# Reading the interface of a minibinder for a CBS domain protein

We start with an 88-residue minibinder that lays its seventh strand alongside a strand of its target, a CBS domain-containing protein from Actinomycetota. The structures are all models, so every effect on binding is a prediction rather than a measurement.

Target: MRGPASGPASTLPAMRLGDLVGKGPFSCGPETTLTEAAQAMAESDLGSLAVVEGTVLLGLVTERDLRNAIARGLDLDTTTVRQVMGADPDTFDPDLDVWDAAAWIAESGYRHLPVVDEEGMLLGVVSLRDLLKSLVDTV

Starting binder: MKKVKVEVEQILTKNADPNDFYVEVVKKDGSTEEVEAKVKKEPIKDDPNRVRFTYTFEIDLDDVLEVEVRRKGTNIAQIFRVKDLEEV

Backbone model:
């Protein structure tokens, strides 16, 4: 006799955060100056840099952090990313569904999602723009 | 011990200069070595404001932990793990 015909529908996500990370994330050391960080962001057209020691994520520095440093009157040539970065950021599993990631953004105001592997090594940073592009493509 | 030819890519804004960067390997023993790379510049379809730089170089995959494309004179880098390398 066959049991109930209905099993759970497949709910495997079409897109995961790991699918959105690029190769070769841009990163910087914690002693990087804000001027250097701004130059790298402009050259790569990125809104953030991962702050790392090797591949270990220490923090995230963003254009918002640079703007806030300017508003505070900090000297961009001597102020380091360690001094202004978001330290010990929340990190995200590459298997996280992109819709669940969108929910995190809606609740937190995050614009950048650092993605790490099970050992805590940085795989990349998914931006709000990357996430929105993936959601538009799946709708 | 056998060297293989591999590639990594940078996506940068149109006016970026590949001479501002160099390729460095981080070996499993923790030492580093700058490697000579051939660079190719290619346009990106439907994105006139960006350019792709492809760096081709030789490494011993058994000895390398990661590859970095580093900005000269800074601590800025793109970090490529061995699994992210494309053998050519």
């Amino acid at each position: 006799m066959r049991g109930p015909a209905s099993g759970p529908a497949s709910t495997l996500p079409a897109m995961r955060l790991g699918d959105l990370v690029g190769k070769g994330p841009f990163s910087c050391g914690p002693e990087t100056t804000l001027t250097e960080a701004a130059q790298a962001m402009a050259e790569s057209d990125l809104g953030s840099l991962a702050v790392v020691e090797g591949t270990v994520l220490l923090g995230l520095v963003t254009e918002r952090d640079l703007r806030n440093a300017i508003a505070r009157g900090l000297d961009l040539d001597t102020t380091t990313v360690r001094q202004v970065m978001g330290a010990d950021p929340d990190t995200f599993d590459p298997d996280l569904d992109v819709w669940d990631a969108a929910a995190w953004i809606a609740e937190s105001g995050y614009r950048h999602l650092p993605v790490v592997d099970e050992e805590g090594m940085l795989l990349g940073v998914v931006s709000l723009r990357d996430l929105l592009k993936s959601l538009v493509d799946t709708v | 011990m056998k060297k293989v030819k591999v590639e990594v890519e940078q996506i940068l804004t149109k006016n970026a200069d590949p001479n501002d960067f160099y390729v460095e390997v981080v070996k499993k023993d923790g030492s580093t070595e700058e490697v000579e790379a051939k660079v190719k510049k290619e346009p990106i379809k439907d994105d006139p404001n960006r350019v792709r730089f492809t760096y081709t170089f030789e490494i011993d995959l058994d000895d390398v932990l990661e590859v970095e494309v580093r900005r000269k004179g800074t601590n800025i880098a793109q970090i490529f793990r061995v699994k992210d390398l494309e053998e050519v």

Binder residues N75, A77 and I79 make backbone hydrogen bonds with target G29, S27 and P25. Between them, binder I76 rests against target C28, T32 and A40, while Q78 lies on target G24 and F26. Nearby, binder L12, T13, F21 and R71 gather around E43, on a target helix.

Each candidate is compared with the baseline, the best design up to that point.

## 1. R50->S

The swap R50->S is predicted to be neutral. Binder R50, on strand 5, sits near the like charge of target R129, and serine makes no lasting contact. Removing that possible repulsion apparently gains nothing, so we keep the baseline.

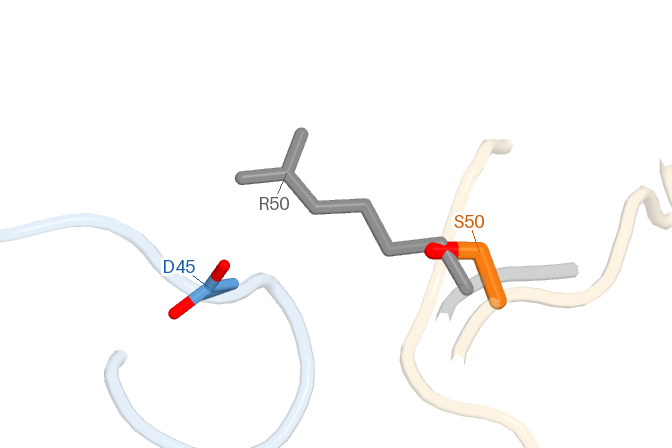
R50->S near target D45, with the old side chain gray, the new one orange and target residues blue, as in all close-ups. Throughout, dashed lines are the polar contacts of just the one model drawn; the text counts only contacts that most of the models share.

## 2. N75->T, I76->L, Q78->M

With N75->T, I76->L and Q78->M, the candidate is far less likely to bind, by the model. All three lie along the binder's pairing edge, and methionine lacks the amide with which Q78 hydrogen-bonds to target G24's backbone. No reliable pose emerges, and we cannot single out a swap.

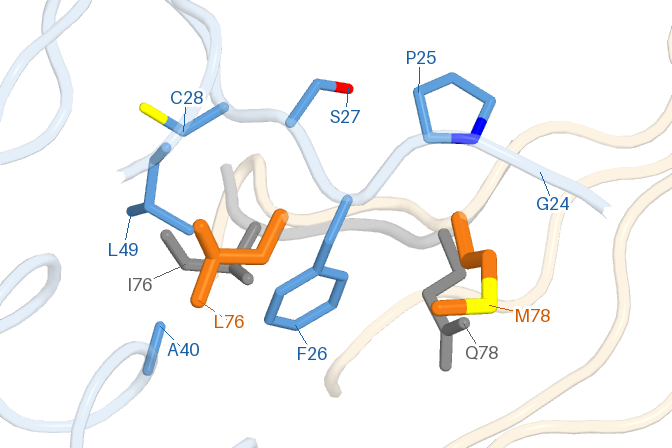
I76->L and Q78->M with target G24 through C28, A40 and L49.

## 3. F21->Y, I76->E, F80->L

Combine F21->Y, I76->E and F80->L, and predicted affinity falls sharply. In the baseline, binder F21 touches target E43, and F80 covers target K23 and G24. Putting a charge in I76's largely nonpolar niche is plausibly costly, but the swaps come together and the pose is uncertain.

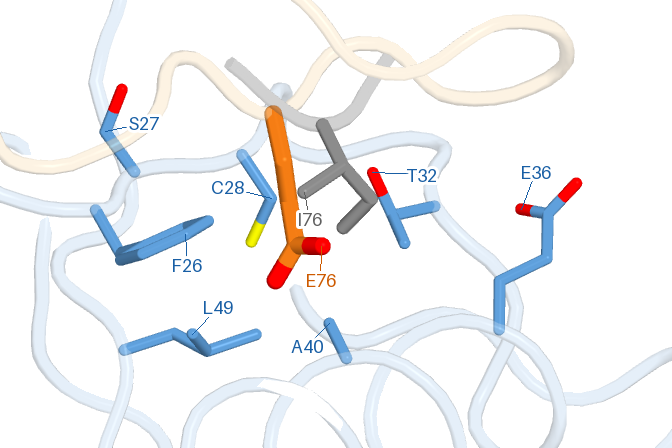
I76->E, overlaid on the earlier pose, among target residues including C28, T32 and A40.

## 4. I11->L

I11->L leaves predicted affinity about where it was. Either side chain on the binder's first strand only grazes target S44, which probably explains the indifference. We keep isoleucine.

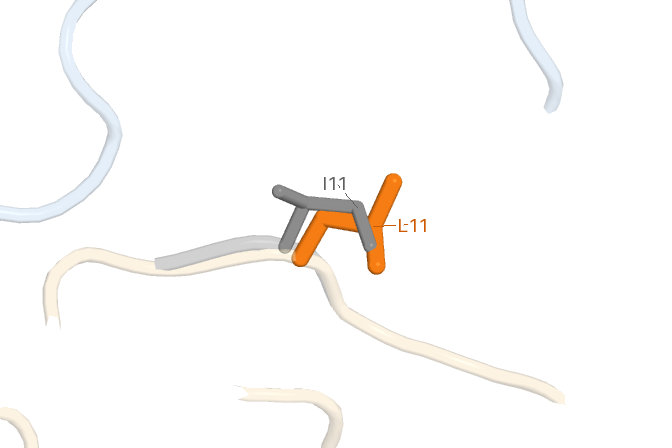
I11->L, with no target residue close enough to draw.

## 5. G73->A, Q78->M, R81->I

G73->A, Q78->M and R81->I make a much poorer predicted binder, with no dependable pose. Binder G73 only brushes target E36, and R81 only brushes target D117 and L123. Suspicion falls on the more engaged Q78, replaced in candidate 2 as well, though neither candidate isolates it.

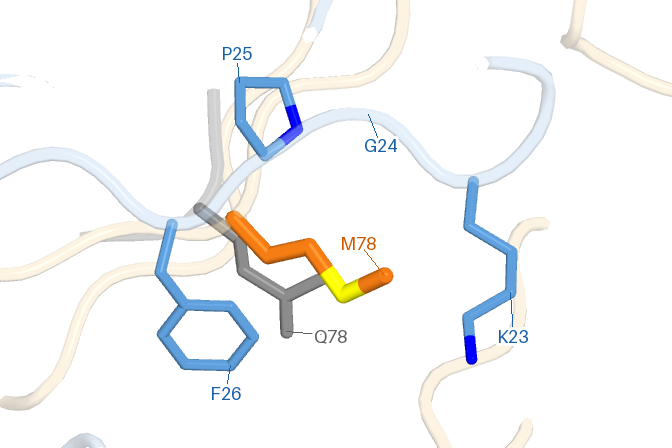
Q78->M beside target K23, G24, P25 and F26.

## 6. A77->M

With A77->M, the design is predicted to bind more tightly. Methionine keeps the backbone pairing with target S27 and adds packing against S27 and C28. Its longer, flexible side chain seems to cover surface that alanine leaves bare. This becomes our baseline.

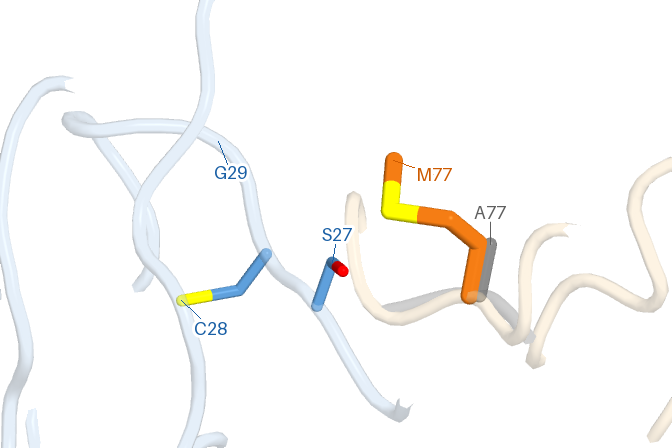
A77->M beside target S27, C28 and G29.

## 7. L12->F, F21->P, R81->M

The combination L12->F, F21->P and R81->M is predicted to bind more weakly. Binder F12 keeps target F26 and E43 but loses S44, and P21 no longer reaches E43. In this baseline, binder R81 forms a salt bridge with target D117, which methionine cannot make. Any of these losses could contribute.

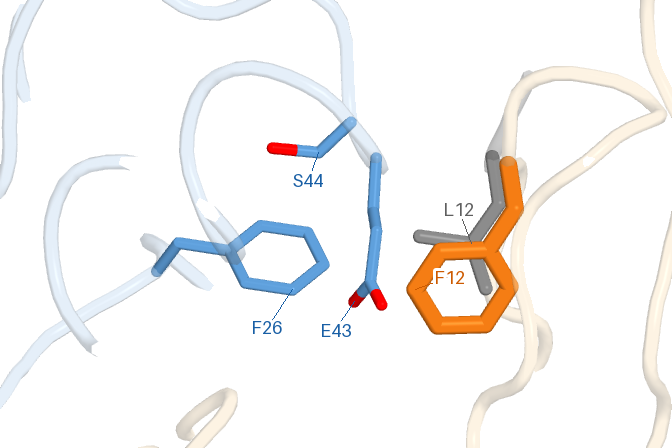
L12->F with target F26, E43 and S44.

## 8. A16->Q

Predicted affinity falls with A16->Q. This binder loop position touches target E43 either way, but binder D20 and F21 are no longer close to that glutamate. The larger side chain may disturb the loop's fit.

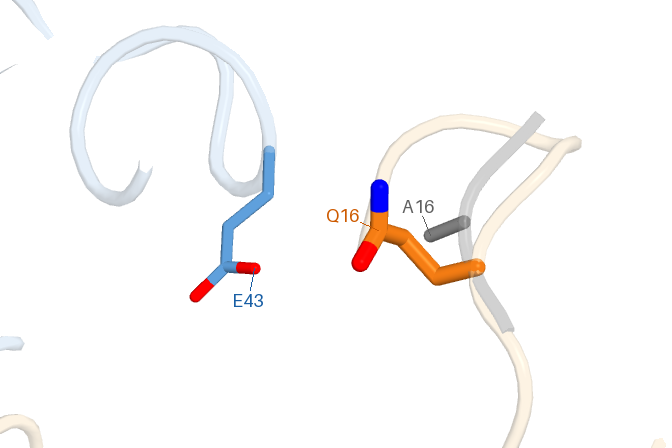
A16->Q next to target E43.

## 9. R71->A

R71->A is predicted to be deleterious. From binder strand 6, arginine lies against target Q39 and forms a salt bridge with E43. Alanine does neither, which suggests that a long, positive side chain is useful here.

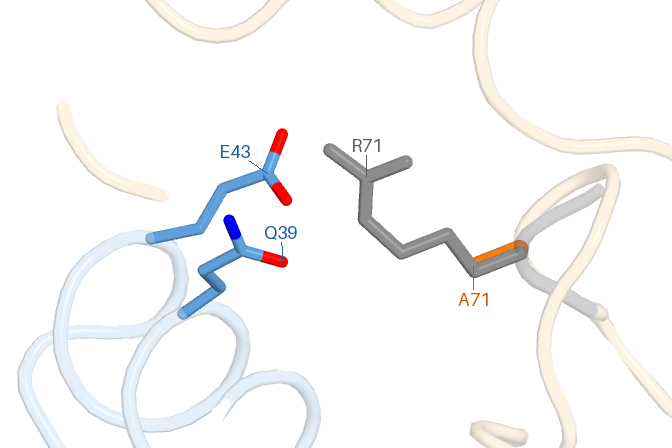
R71->A with target Q39 and E43.

## 10. S31->T, N75->D, D84->N

Together, S31->T, N75->D and D84->N give a better predicted binder. Binder D75 keeps the backbone bond to target G29 and now also packs against it, while binder I79 gains contact with target S27. T31 stays off the interface, and N84 loosens its contact with target K23. We cannot assign the credit, and all three enter the baseline.

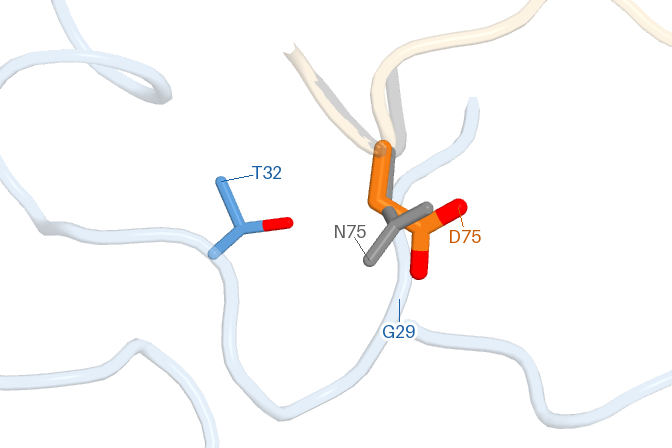
N75->D beside target G29 and T32.

## 11. L12->I, R71->E, I76->V

With L12->I, R71->E and I76->V, predicted affinity drops steeply and no trustworthy pose remains. Glutamate would face target E43 with a like charge, and valine offers target A40 less to pack against. Position 12 changes shape too, so the causes are entangled.

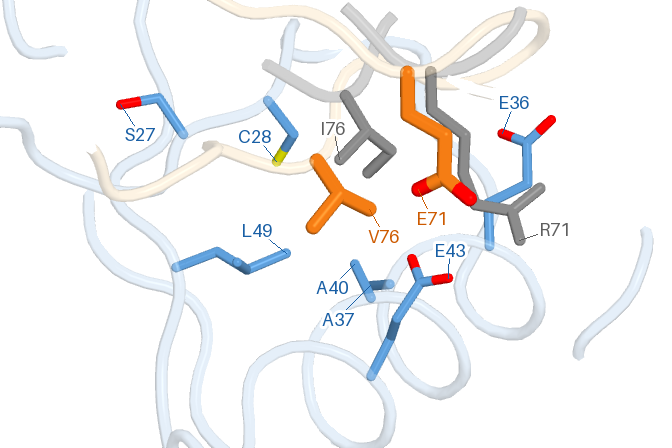
I76->V and R71->E, overlaid on the earlier pose, near target residues including A40 and E43.

## 12. N19->K, E66->Q, M77->W

The candidate carrying N19->K, E66->Q and M77->W is predicted to bind far more weakly. Binder positions 19 and 66 have little or no target contact. W77 keeps methionine's contacts and also reaches target V52, while binder I79 loses target S27 and F80 loses G24. The bulky ring may shift the strand, but these modest changes do not clearly explain so large a drop.

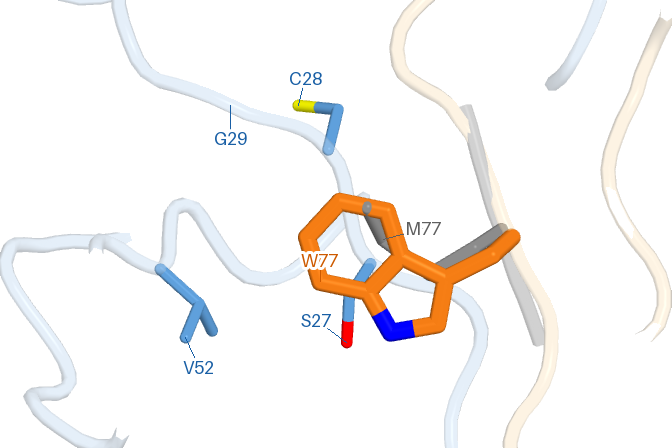
M77->W with target S27, C28, G29 and V52.

## 13. A16->M, T74->A, I76->Q

A16->M, T74->A and I76->Q are predicted to be strongly deleterious as a set. They add bulk beside target E43, trim a side chain resting on E36, and bring a polar amide to A40. Each could hurt, and the model finds no convincing pose to inspect.

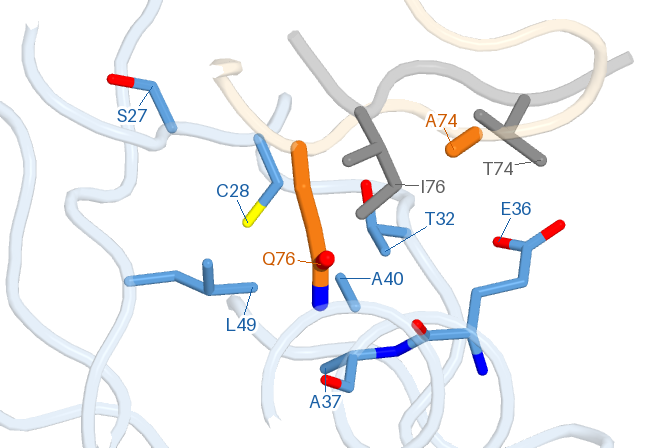
I76->Q and T74->A, overlaid on the earlier pose, near target residues including T32, E36 and A40.

## 14. I76->M

On its own, I76->M makes a much poorer predicted binder. Yet methionine touches more of the target: C28, T32 and L49, as well as the A40 that isoleucine contacts in this baseline. Contacts alone do not explain this. Perhaps isoleucine's branched shape suits the strand and its niche better.

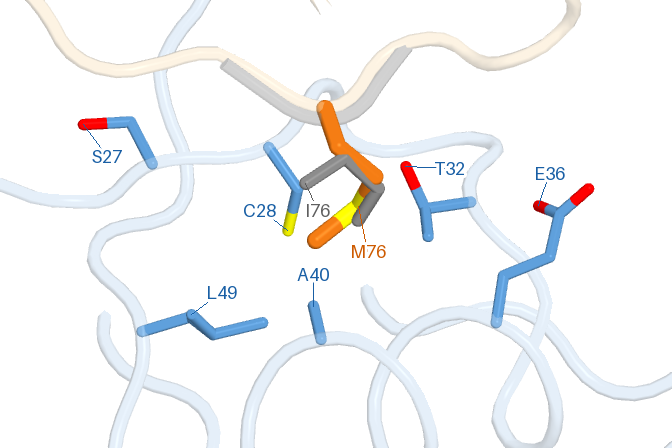
I76->M among target S27, C28, T32, E36, A40 and L49.

## 15. L12->I

With L12->I alone, the design is far less likely to bind, by the model. Leucine spans target F26, E43 and S44, whereas isoleucine keeps only E43. Binder T13 also loses a hydrogen bond to E43's backbone, and A16 slips away from that residue. Branching nearer the backbone apparently unsettles the whole patch, and could by itself account for candidate 11.

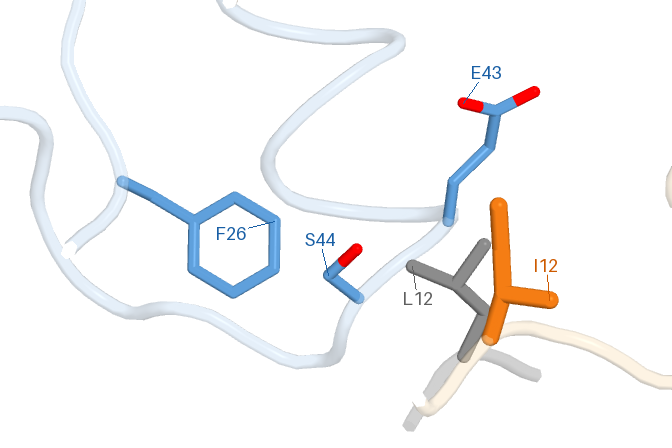
L12->I with target F26, E43 and S44.

## 16. F21->H

F21->H is predicted to bind about as well as the baseline. On binder strand 2, packing against target E43 gives way to a hydrogen bond with it. The exchange seems roughly even, so we keep phenylalanine.

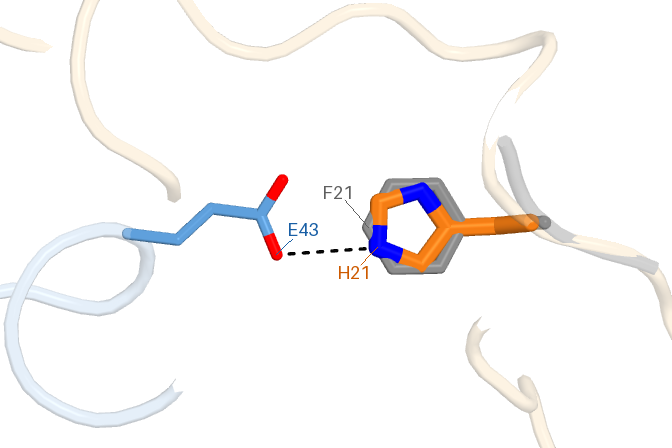
F21->H next to target E43.

## 17. T74->S, I79->F, F80->R

Predicted affinity plunges with T74->S, I79->F and F80->R. Serine trims the side chain on target E36, phenylalanine adds bulk to the paired strand, and arginine brings positive charge toward target K23. Without a credible pose, these remain possible explanations.

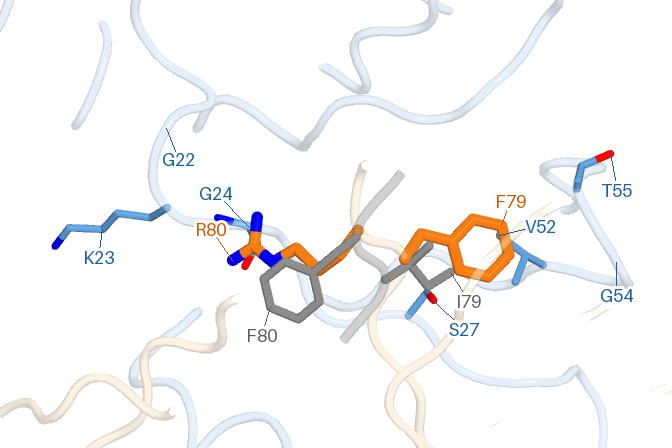
I79->F and F80->R near target residues including K23, G24, S27 and V52.

## 18. F21->K

Predicted affinity rises with F21->K. Lysine replaces the ring's packing with a salt bridge to target E43. Elsewhere, binder I76 gains target T32 and F80 loses G24, but both shifts also accompany the neutral histidine swap. That points to the charge pairing as the likely benefit, and K21 joins the baseline.

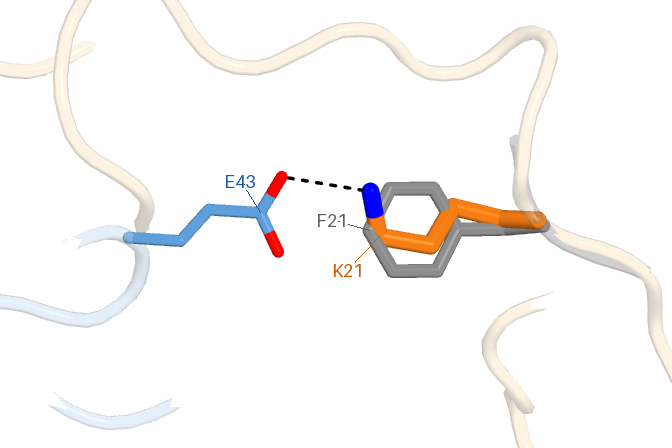
F21->K next to target E43.

## 19. T13->N

T13->N makes no appreciable difference to predicted affinity. Binder N13 keeps the backbone pairing and packing with target E43, but loses threonine's additional hydrogen bond. That bond appears dispensable, and the baseline stands.

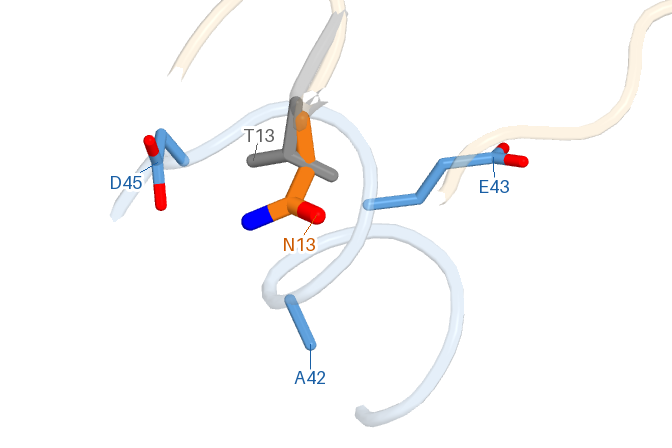
T13->N with target A42, E43 and D45.

## What this target wants

The best design is candidate 18, carrying F21->K, S31->T, N75->D, A77->M and D84->N. It is predicted to bind far more tightly than the start, with a confidently modeled interface.

Final binder: MKKVKVEVEQILTKNADPNDKYVEVVKKDGTTEEVEAKVKKEPIKDDPNRVRFTYTFEIDLDDVLEVEVRRKGTDIMQIFRVKNLEEV

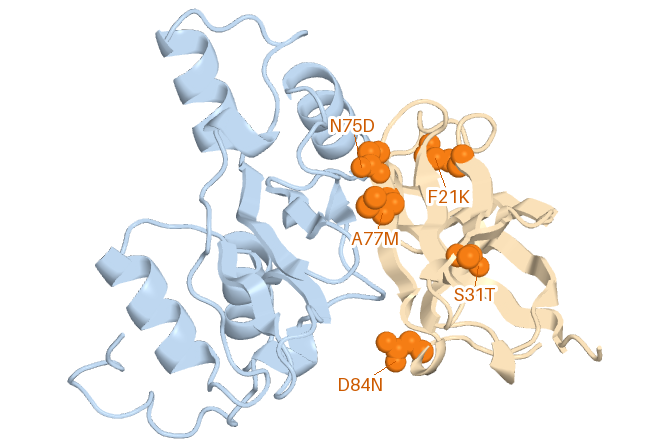
The final complex, with the target pale blue, the binder pale orange and side chains changed from the start as orange spheres.

The predictions favor a binder edge whose backbone at positions 75, 77 and 79 pairs with target G29, S27 and P25. Along it, they favor isoleucine at 76 against target T32 and A40, and methionine at 77 over S27 and C28. Binder Q78, I79 and F80 cover the target from K23 to S27, though none is tested alone.

Around target E43, the predictions favor positive side chains at binder positions 21 and 71, a small residue at 16, and leucine at 12 reaching to F26 and S44. Binder positions 11, 13 and 50 tolerate the swaps tried.

They argue against removing R71's positive side chain, enlarging A16, or assuming that similar hydrophobic residues are interchangeable at 12 and 76. On this surface, the models appear to reward matching shape and charge more than simply touching more of the target.